# Fitting a nanobody to a DCD domain-containing protein

How does a binder cover greasy side chains while satisfying the charges beside them? This site, on a DCD domain-containing protein from Planctomycetota, poses that problem: a helix mixes hydrophobic and charged residues, and neighbouring strands offer side chains and backbone to bind. All structures and outcomes here come from computation, not from experiment.

Target sequence: MTSQTFIFECSSSTYLDCVEKNLFGSNKPWPLEIKTGDYLLLHHYEIGGLLGLWQATSNGGKNLVPKVWGGKFPYQVKVKLVIPKVTDVPKSVLKKLGIDAAIGRFDNCVDEDTAEDLIRSLLGAAS

Starting nanobody sequence: DVQLVESGGGLVQPGGSLRLSCAASESISSIFFLAWYRQGPGEQRELVAVIFRSGSTIYADSVKGRFTISRDNAKNMVYLLMSNLRPEDTAVYYCNRLQEEPWGQGTQVTVSS

Numbering is sequential along each chain, with no antibody scheme. At the start, the binder's CDR1 lies against target Y39 and the helical stretch from E112 to I119, CDR2 follows that helix to L123, and CDR3 reaches Y39 and V82 on the strands. Each step alters the binder and is compared with the baseline, the best design so far.

## Step 1: S56A

Does S56A leave the binder's affinity intact?

Result: No, predicted affinity drops.

In CDR2, S56 hydrogen-bonds to target R120, which alanine's side chain cannot do. The variant has no reliable modelled placement, however, so we cannot tell whether the missing bond is the cause. Serine stays.

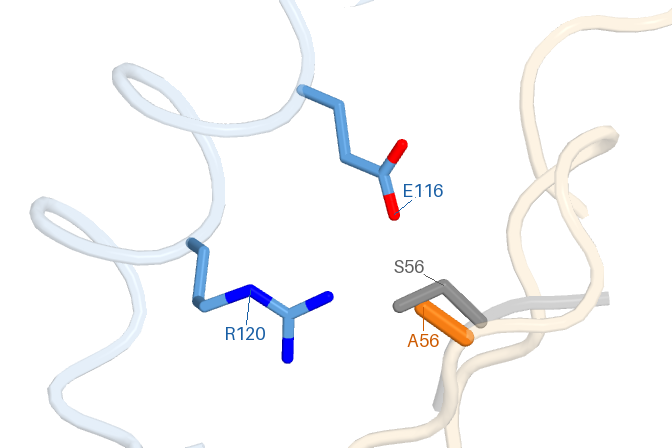
S56A near target E116 and R120, with the old side chain gray, the new one orange and target residues blue. In every panel, a dashed line is a polar contact in that particular model; only those that persist from model to model count as bonds in the text.

## Step 2: R53K

What consequence does R53K have for binding?

Result: Essentially none is predicted.

R53 in CDR2 forms a salt bridge with target E112. Lysine keeps the bridge and also packs against that glutamate, suggesting that either positive side chain serves. The baseline retains arginine.

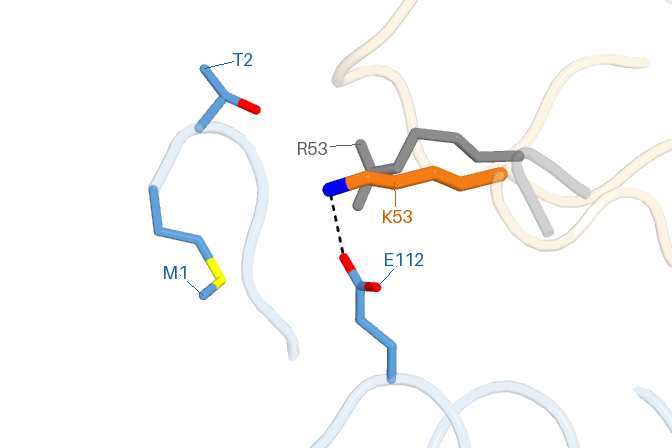
R53K with target M1, T2 and E112.

## Step 3: V50Y

Is the V50Y variant a stronger binder?

Result: No, it is predicted to be weaker.

V50 in CDR2 only grazes target L123. Tyrosine may be too bulky for this space, though the model settles on no dependable complex in which to check. Valine stays.

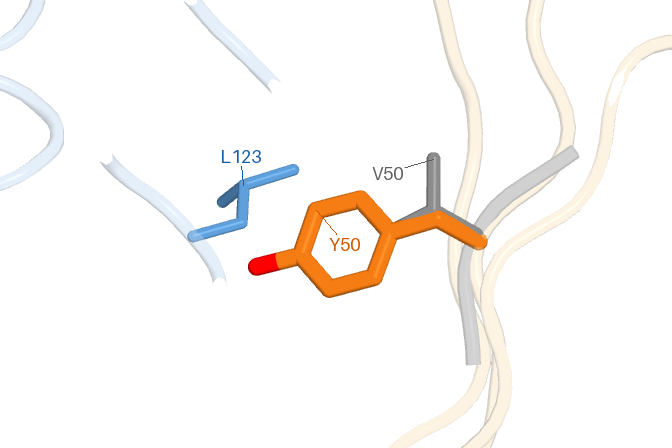
V50Y beside target L123.

## Step 4: S30M

What does S30M do to the strength of the complex?

Result: Nothing notable, by the prediction.

S30 in CDR1 rests against target M1 and hydrogen-bonds to its backbone. Methionine gives up both and packs against T2. Chain ends are often mobile, which may make this exchange cheap. The baseline is unchanged.

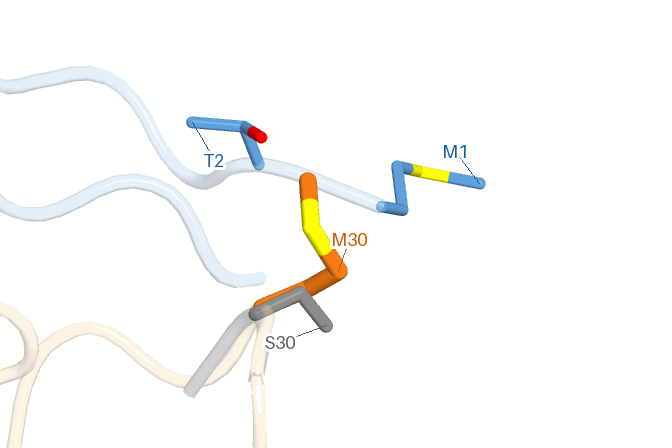
S30M with target M1 and T2.

## Step 5: S30N and S56G

Are S30N and S56G together positive, negative or null for affinity?

Result: Null, most likely, as modelled.

N30 merely brushes the target's first residues, and G56 loses the hydrogen bond to target R120. That bond therefore seems dispensable, and alanine's earlier cost may instead reflect what shape the loop can adopt. Neither substitution is kept here.

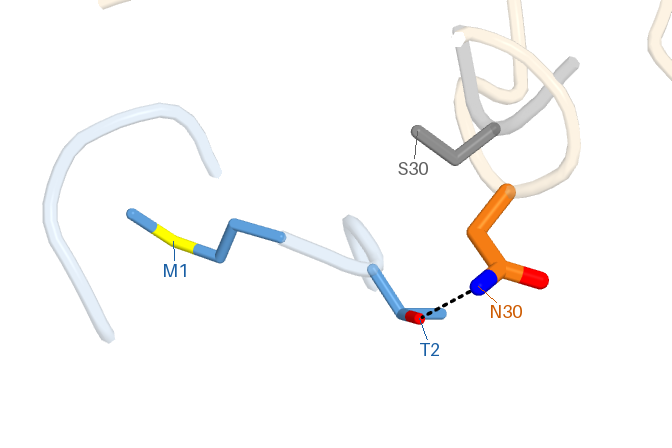
S30N with target M1 and T2.

## Step 6: F33I

How would F33I change the interaction with the target?

Result: It is predicted to strengthen it greatly.

F33 in CDR1 packs against target L53 and I119, whereas isoleucine packs against Y39. A compact, branched hydrocarbon plausibly fits between helix and strands better than a broad ring. F33I enters the baseline.

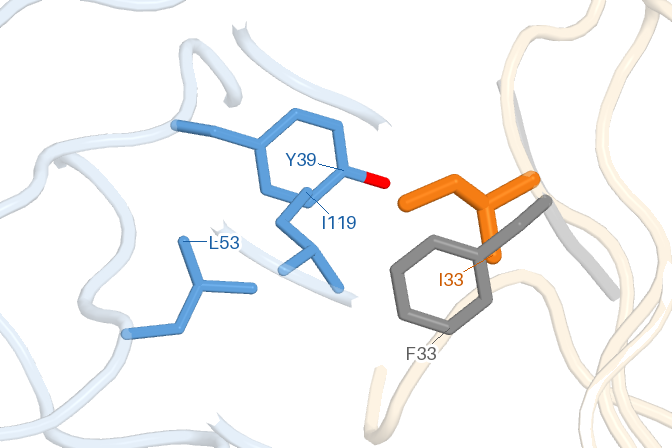
F33I among target Y39, L53 and I119.

## Step 7: E100Q

Does E100Q preserve the binder's affinity?

Result: Yes, predicted affinity is intact.

In the current baseline, E100 of CDR3 hydrogen-bonds to target Q55. Glutamine keeps a bond to Q55 and adds packing there, so the negative charge appears unnecessary. With no clear gain, glutamate stays.

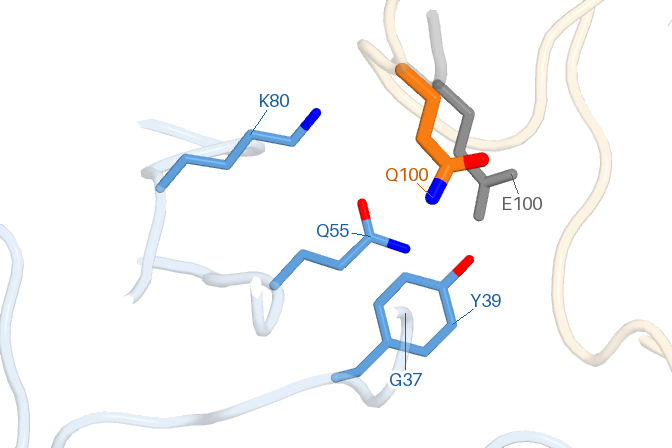
E100Q with target G37, Y39, Q55 and K80.

## Step 8: S56G and Q99G

What consequence do S56G and Q99G have for binding?

Result: Predicted binding becomes stronger.

G56 gives up serine's hydrogen bonds to target E116 and R120. In CDR3, Q99 only skims target K80 to V82, while G99 makes a backbone hydrogen bond to K80. Glycine's freedom may let the loop approach the strand, but neither substitution is tested alone, so the credit belongs to the pair. Both are carried forward.

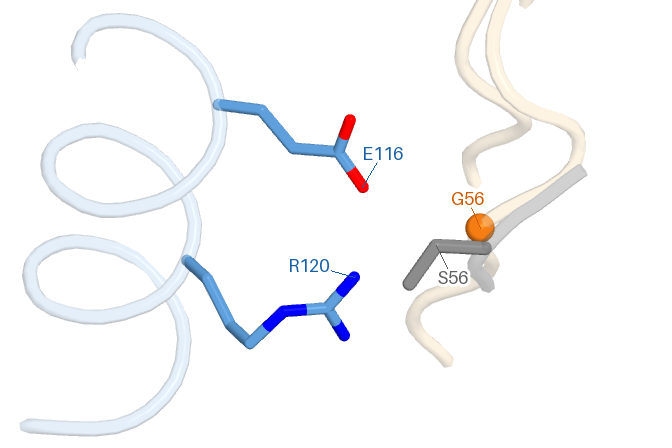
S56G beside target E116 and R120.

## Step 9: R97K

Does R97K make a stronger binder?

Result: No, it is expected to bind about as well.

R97 in CDR3 has only glancing contact with target S3 and Y39. With lysine, a backbone hydrogen bond to Y39 appears, yet an extra modelled bond need not bring a gain. Arginine stays.

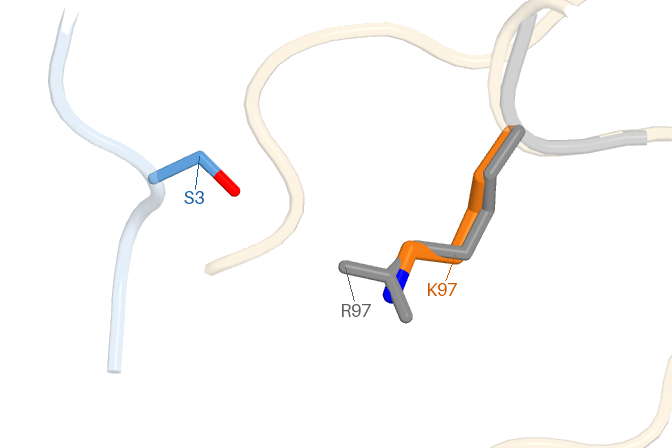
R97K near target S3.

## Step 10: I58V

What does I58V do to the strength of the complex?

Result: It strengthens the modelled complex.

I58 in CDR2 packs against target R120 and L123. Valine, one carbon smaller, keeps both contacts and also meets A125, perhaps because it lets the loop settle closer to the helix. I58V joins the baseline.

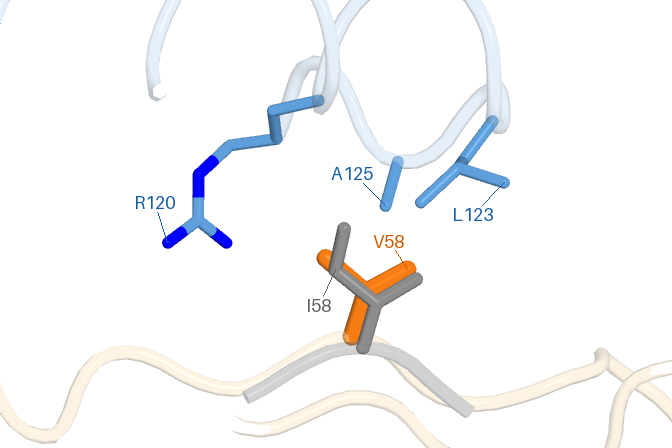
I58V with target R120, L123 and A125.

## Step 11: F32N

Should we rate F32N positive, negative or null for affinity?

Result: Strongly negative, by the prediction.

F32 in CDR1 bridges target Y39 and the helix residues E112, A115, E116 and I119. Asparagine loses all of this, instead touching S3 and hydrogen-bonding to its backbone. A small polar group apparently cannot replace the ring's broad packing. Phenylalanine stays.

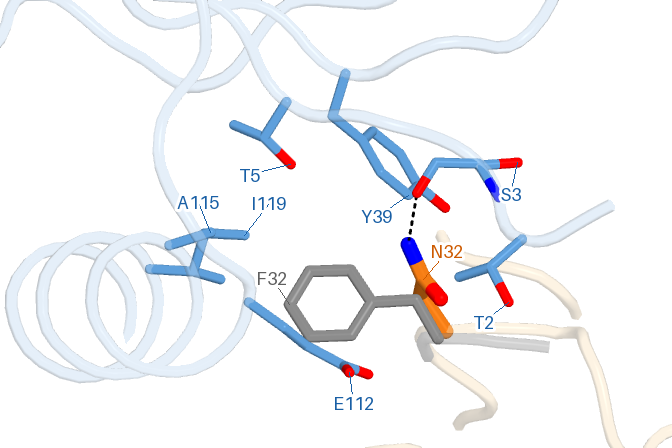
F32N with target S3, Y39, E112, A115 and I119.

## Step 12: I33F and R53T

How would I33F with R53T change the interaction?

Result: The pair is predicted to weaken it greatly.

In the baseline, I33 packs against target Y39, while binder R53 bridges to E112 and hydrogen-bonds to T2. The variant cannot be placed with confidence. It undoes the gain of step 6 and removes a positive charge, so threonine's own share is unknown. Both are discarded.

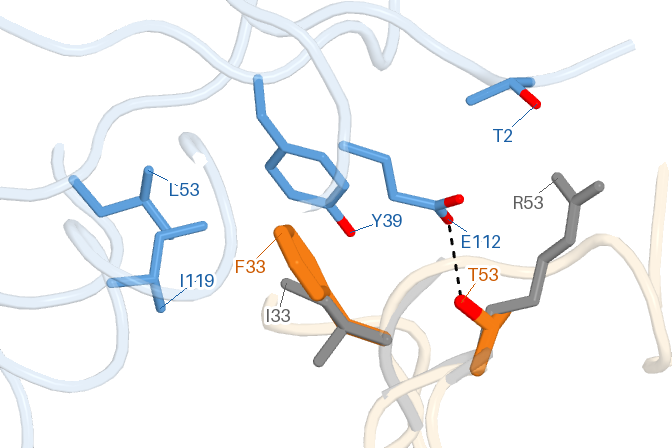
I33F and R53T with target T2, Y39, L53, E112 and I119.

## Step 13: F32H and S54G

Do F32H and S54G leave affinity intact?

Result: No, predicted affinity drops sharply.

Histidine puts a smaller, more polar ring where F32 spans target Y39 and the helix. Glycine removes the hydroxyl with which S54, in CDR2, bonds to target E116. No trustworthy arrangement emerges, and either substitution could be responsible. The baseline stands.

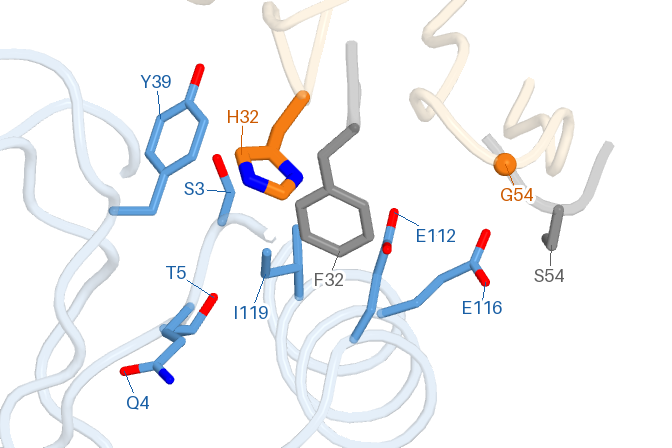
F32H and S54G with target Y39, E112, E116 and I119.

## Step 14: F32M

What consequence does F32M have for binding?

Result: Binding is computed to become weaker.

Methionine keeps phenylalanine's contacts with target E112, A115 and E116 but loses Y39 and I119. It costs less than asparagine, which suggests that hydrophobicity helps but the ring's breadth is needed to span the site. F32 stays.

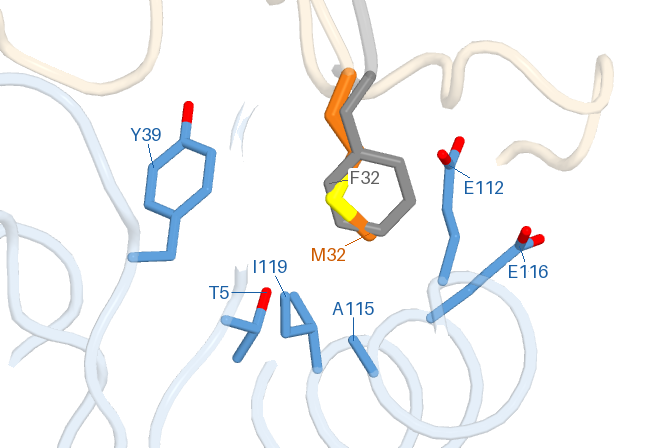
F32M with target Y39, E112, A115, E116 and I119.

## Step 15: E100F

Is the E100F variant a stronger binder?

Result: Yes, it is predicted to be stronger.

Phenylalanine gives up glutamate's hydrogen bond to target Q55 but still packs there, and it also covers G37. Nearby, binder L98 gains a backbone hydrogen bond to target Y39 and packing against V82. Glycine's lack of a side chain plausibly leaves room for a flat ring, helping to seat CDR3. E100F enters the baseline.

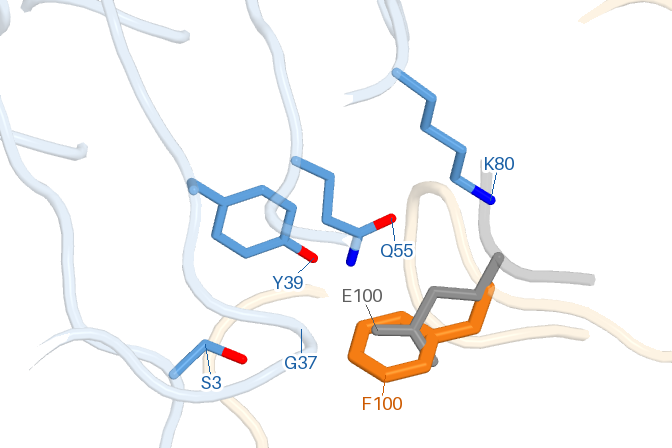
E100F with target G37, Y39, Q55 and K80.

## Step 16: S27T

What does S27T do to the strength of the complex?

Result: It weakens the predicted complex.

Neither serine nor threonine at this CDR1 position holds a lasting contact with the target. Elsewhere, binder L98 loses its packing against target V82, but the contacts do not explain how the effect travels. Serine stays.

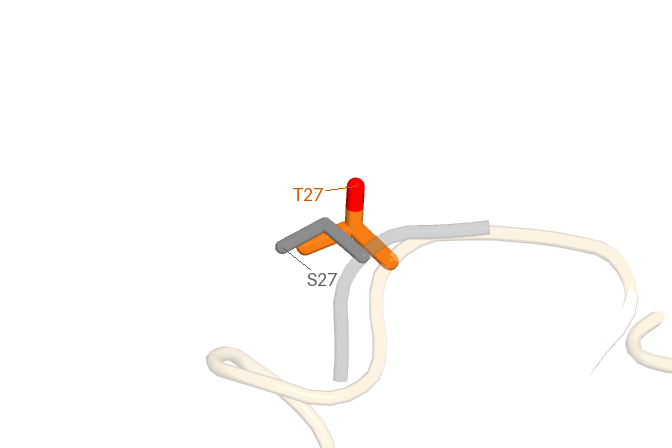
S27T, with no target residue close enough to be drawn.

## Step 17: I33Q

Is I33Q positive, negative or null for affinity?

Result: Strongly negative, as computed.

I33 now packs against both target Y39 and I119. Glutamine touches and hydrogen-bonds to Y39 but loses I119. Binder S30 also loses its backbone bond to target T2, and binder L98 its packing against V82. A polar amide seems ill suited to this hydrophobic spot, and isoleucine stays.

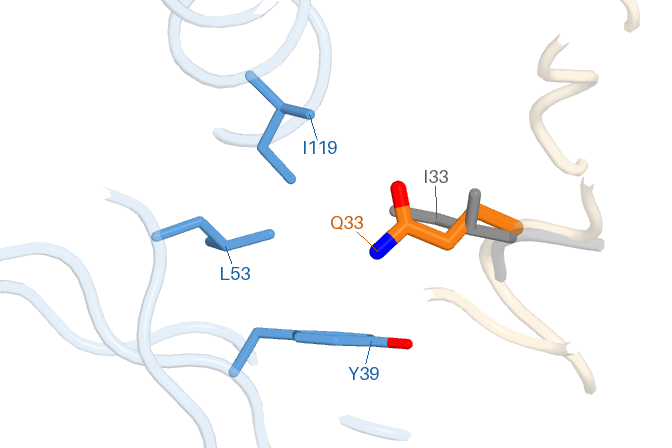
I33Q among target Y39, L53 and I119.

## Step 18: I33S

How would I33S change the interaction with the target?

Result: It is expected to weaken it greatly.

Serine hydrogen-bonds to target Y39 but loses isoleucine's packing against Y39 and I119. Binder L47, F52 and R97 gain contacts with target L123, R120 and S3 respectively, while binder L98 and G99 lose their hold on Y39, V82 and K80. Leaving this space underfilled may shift the binder and unseat CDR3. Isoleucine stays.

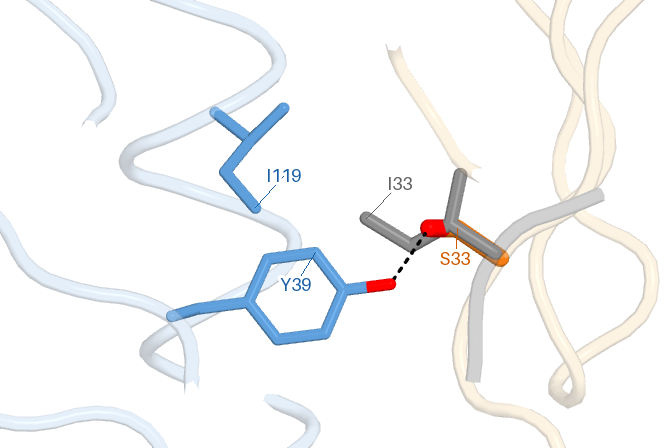
I33S with target Y39 and I119.

## What this target wants from a binder

The best design is the baseline reached in step 15, carrying F33I, S56G, I58V, Q99G and E100F. Its interface is modelled with confidence, and its predicted binding is far better than the starting design's.

Final sequence: DVQLVESGGGLVQPGGSLRLSCAASESISSIFILAWYRQGPGEQRELVAVIFRSGGTVYADSVKGRFTISRDNAKNMVYLLMSNLRPEDTAVYYCNRLGFEPWGQGTQVTVSS

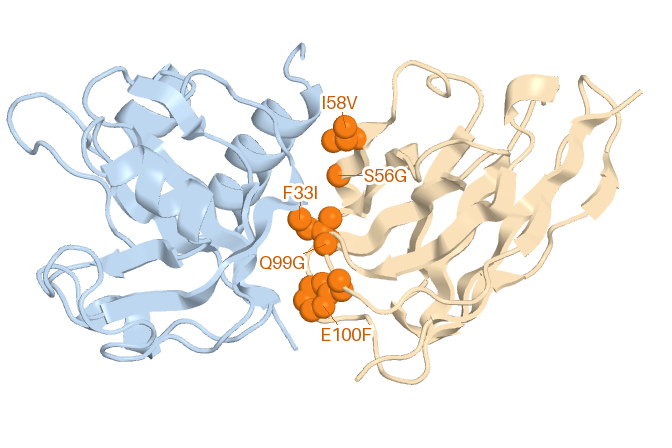
The whole final complex, with the target pale blue, the binder pale orange and the side chains that differ from the start as orange spheres.

Above all, the predictions favor well-fitted hydrophobic side chains in CDR1: phenylalanine at 32 to span target Y39 and the helix, and isoleucine at 33 against Y39 and I119.

Along the helix, they favor valines at binder positions 50 and 58 beside target L123, and arginine or lysine at 53 opposite E112. The final model also keeps binder F52 against target E116 and I119, binder S54 bonded to E116, and the backbone of binder T57 bonded to R120, though none of these is tested alone.

On the strands, they favor phenylalanine at binder position 100 over target G37 and Q55, with binder L98 against V82 and backbone bonds from L98 and G99 to target Y39 and K80. Glycine at 99 is supported only together with glycine at 56. Binder positions 30 and 97 tolerate the substitutions tried.

The predictions argue against smaller or polar replacements at 32, a polar group or a phenyl ring at 33, tyrosine at 50, alanine at 56 and threonine at 27. At the centre of this site, a new hydrogen bond does not appear to repay lost hydrophobic packing.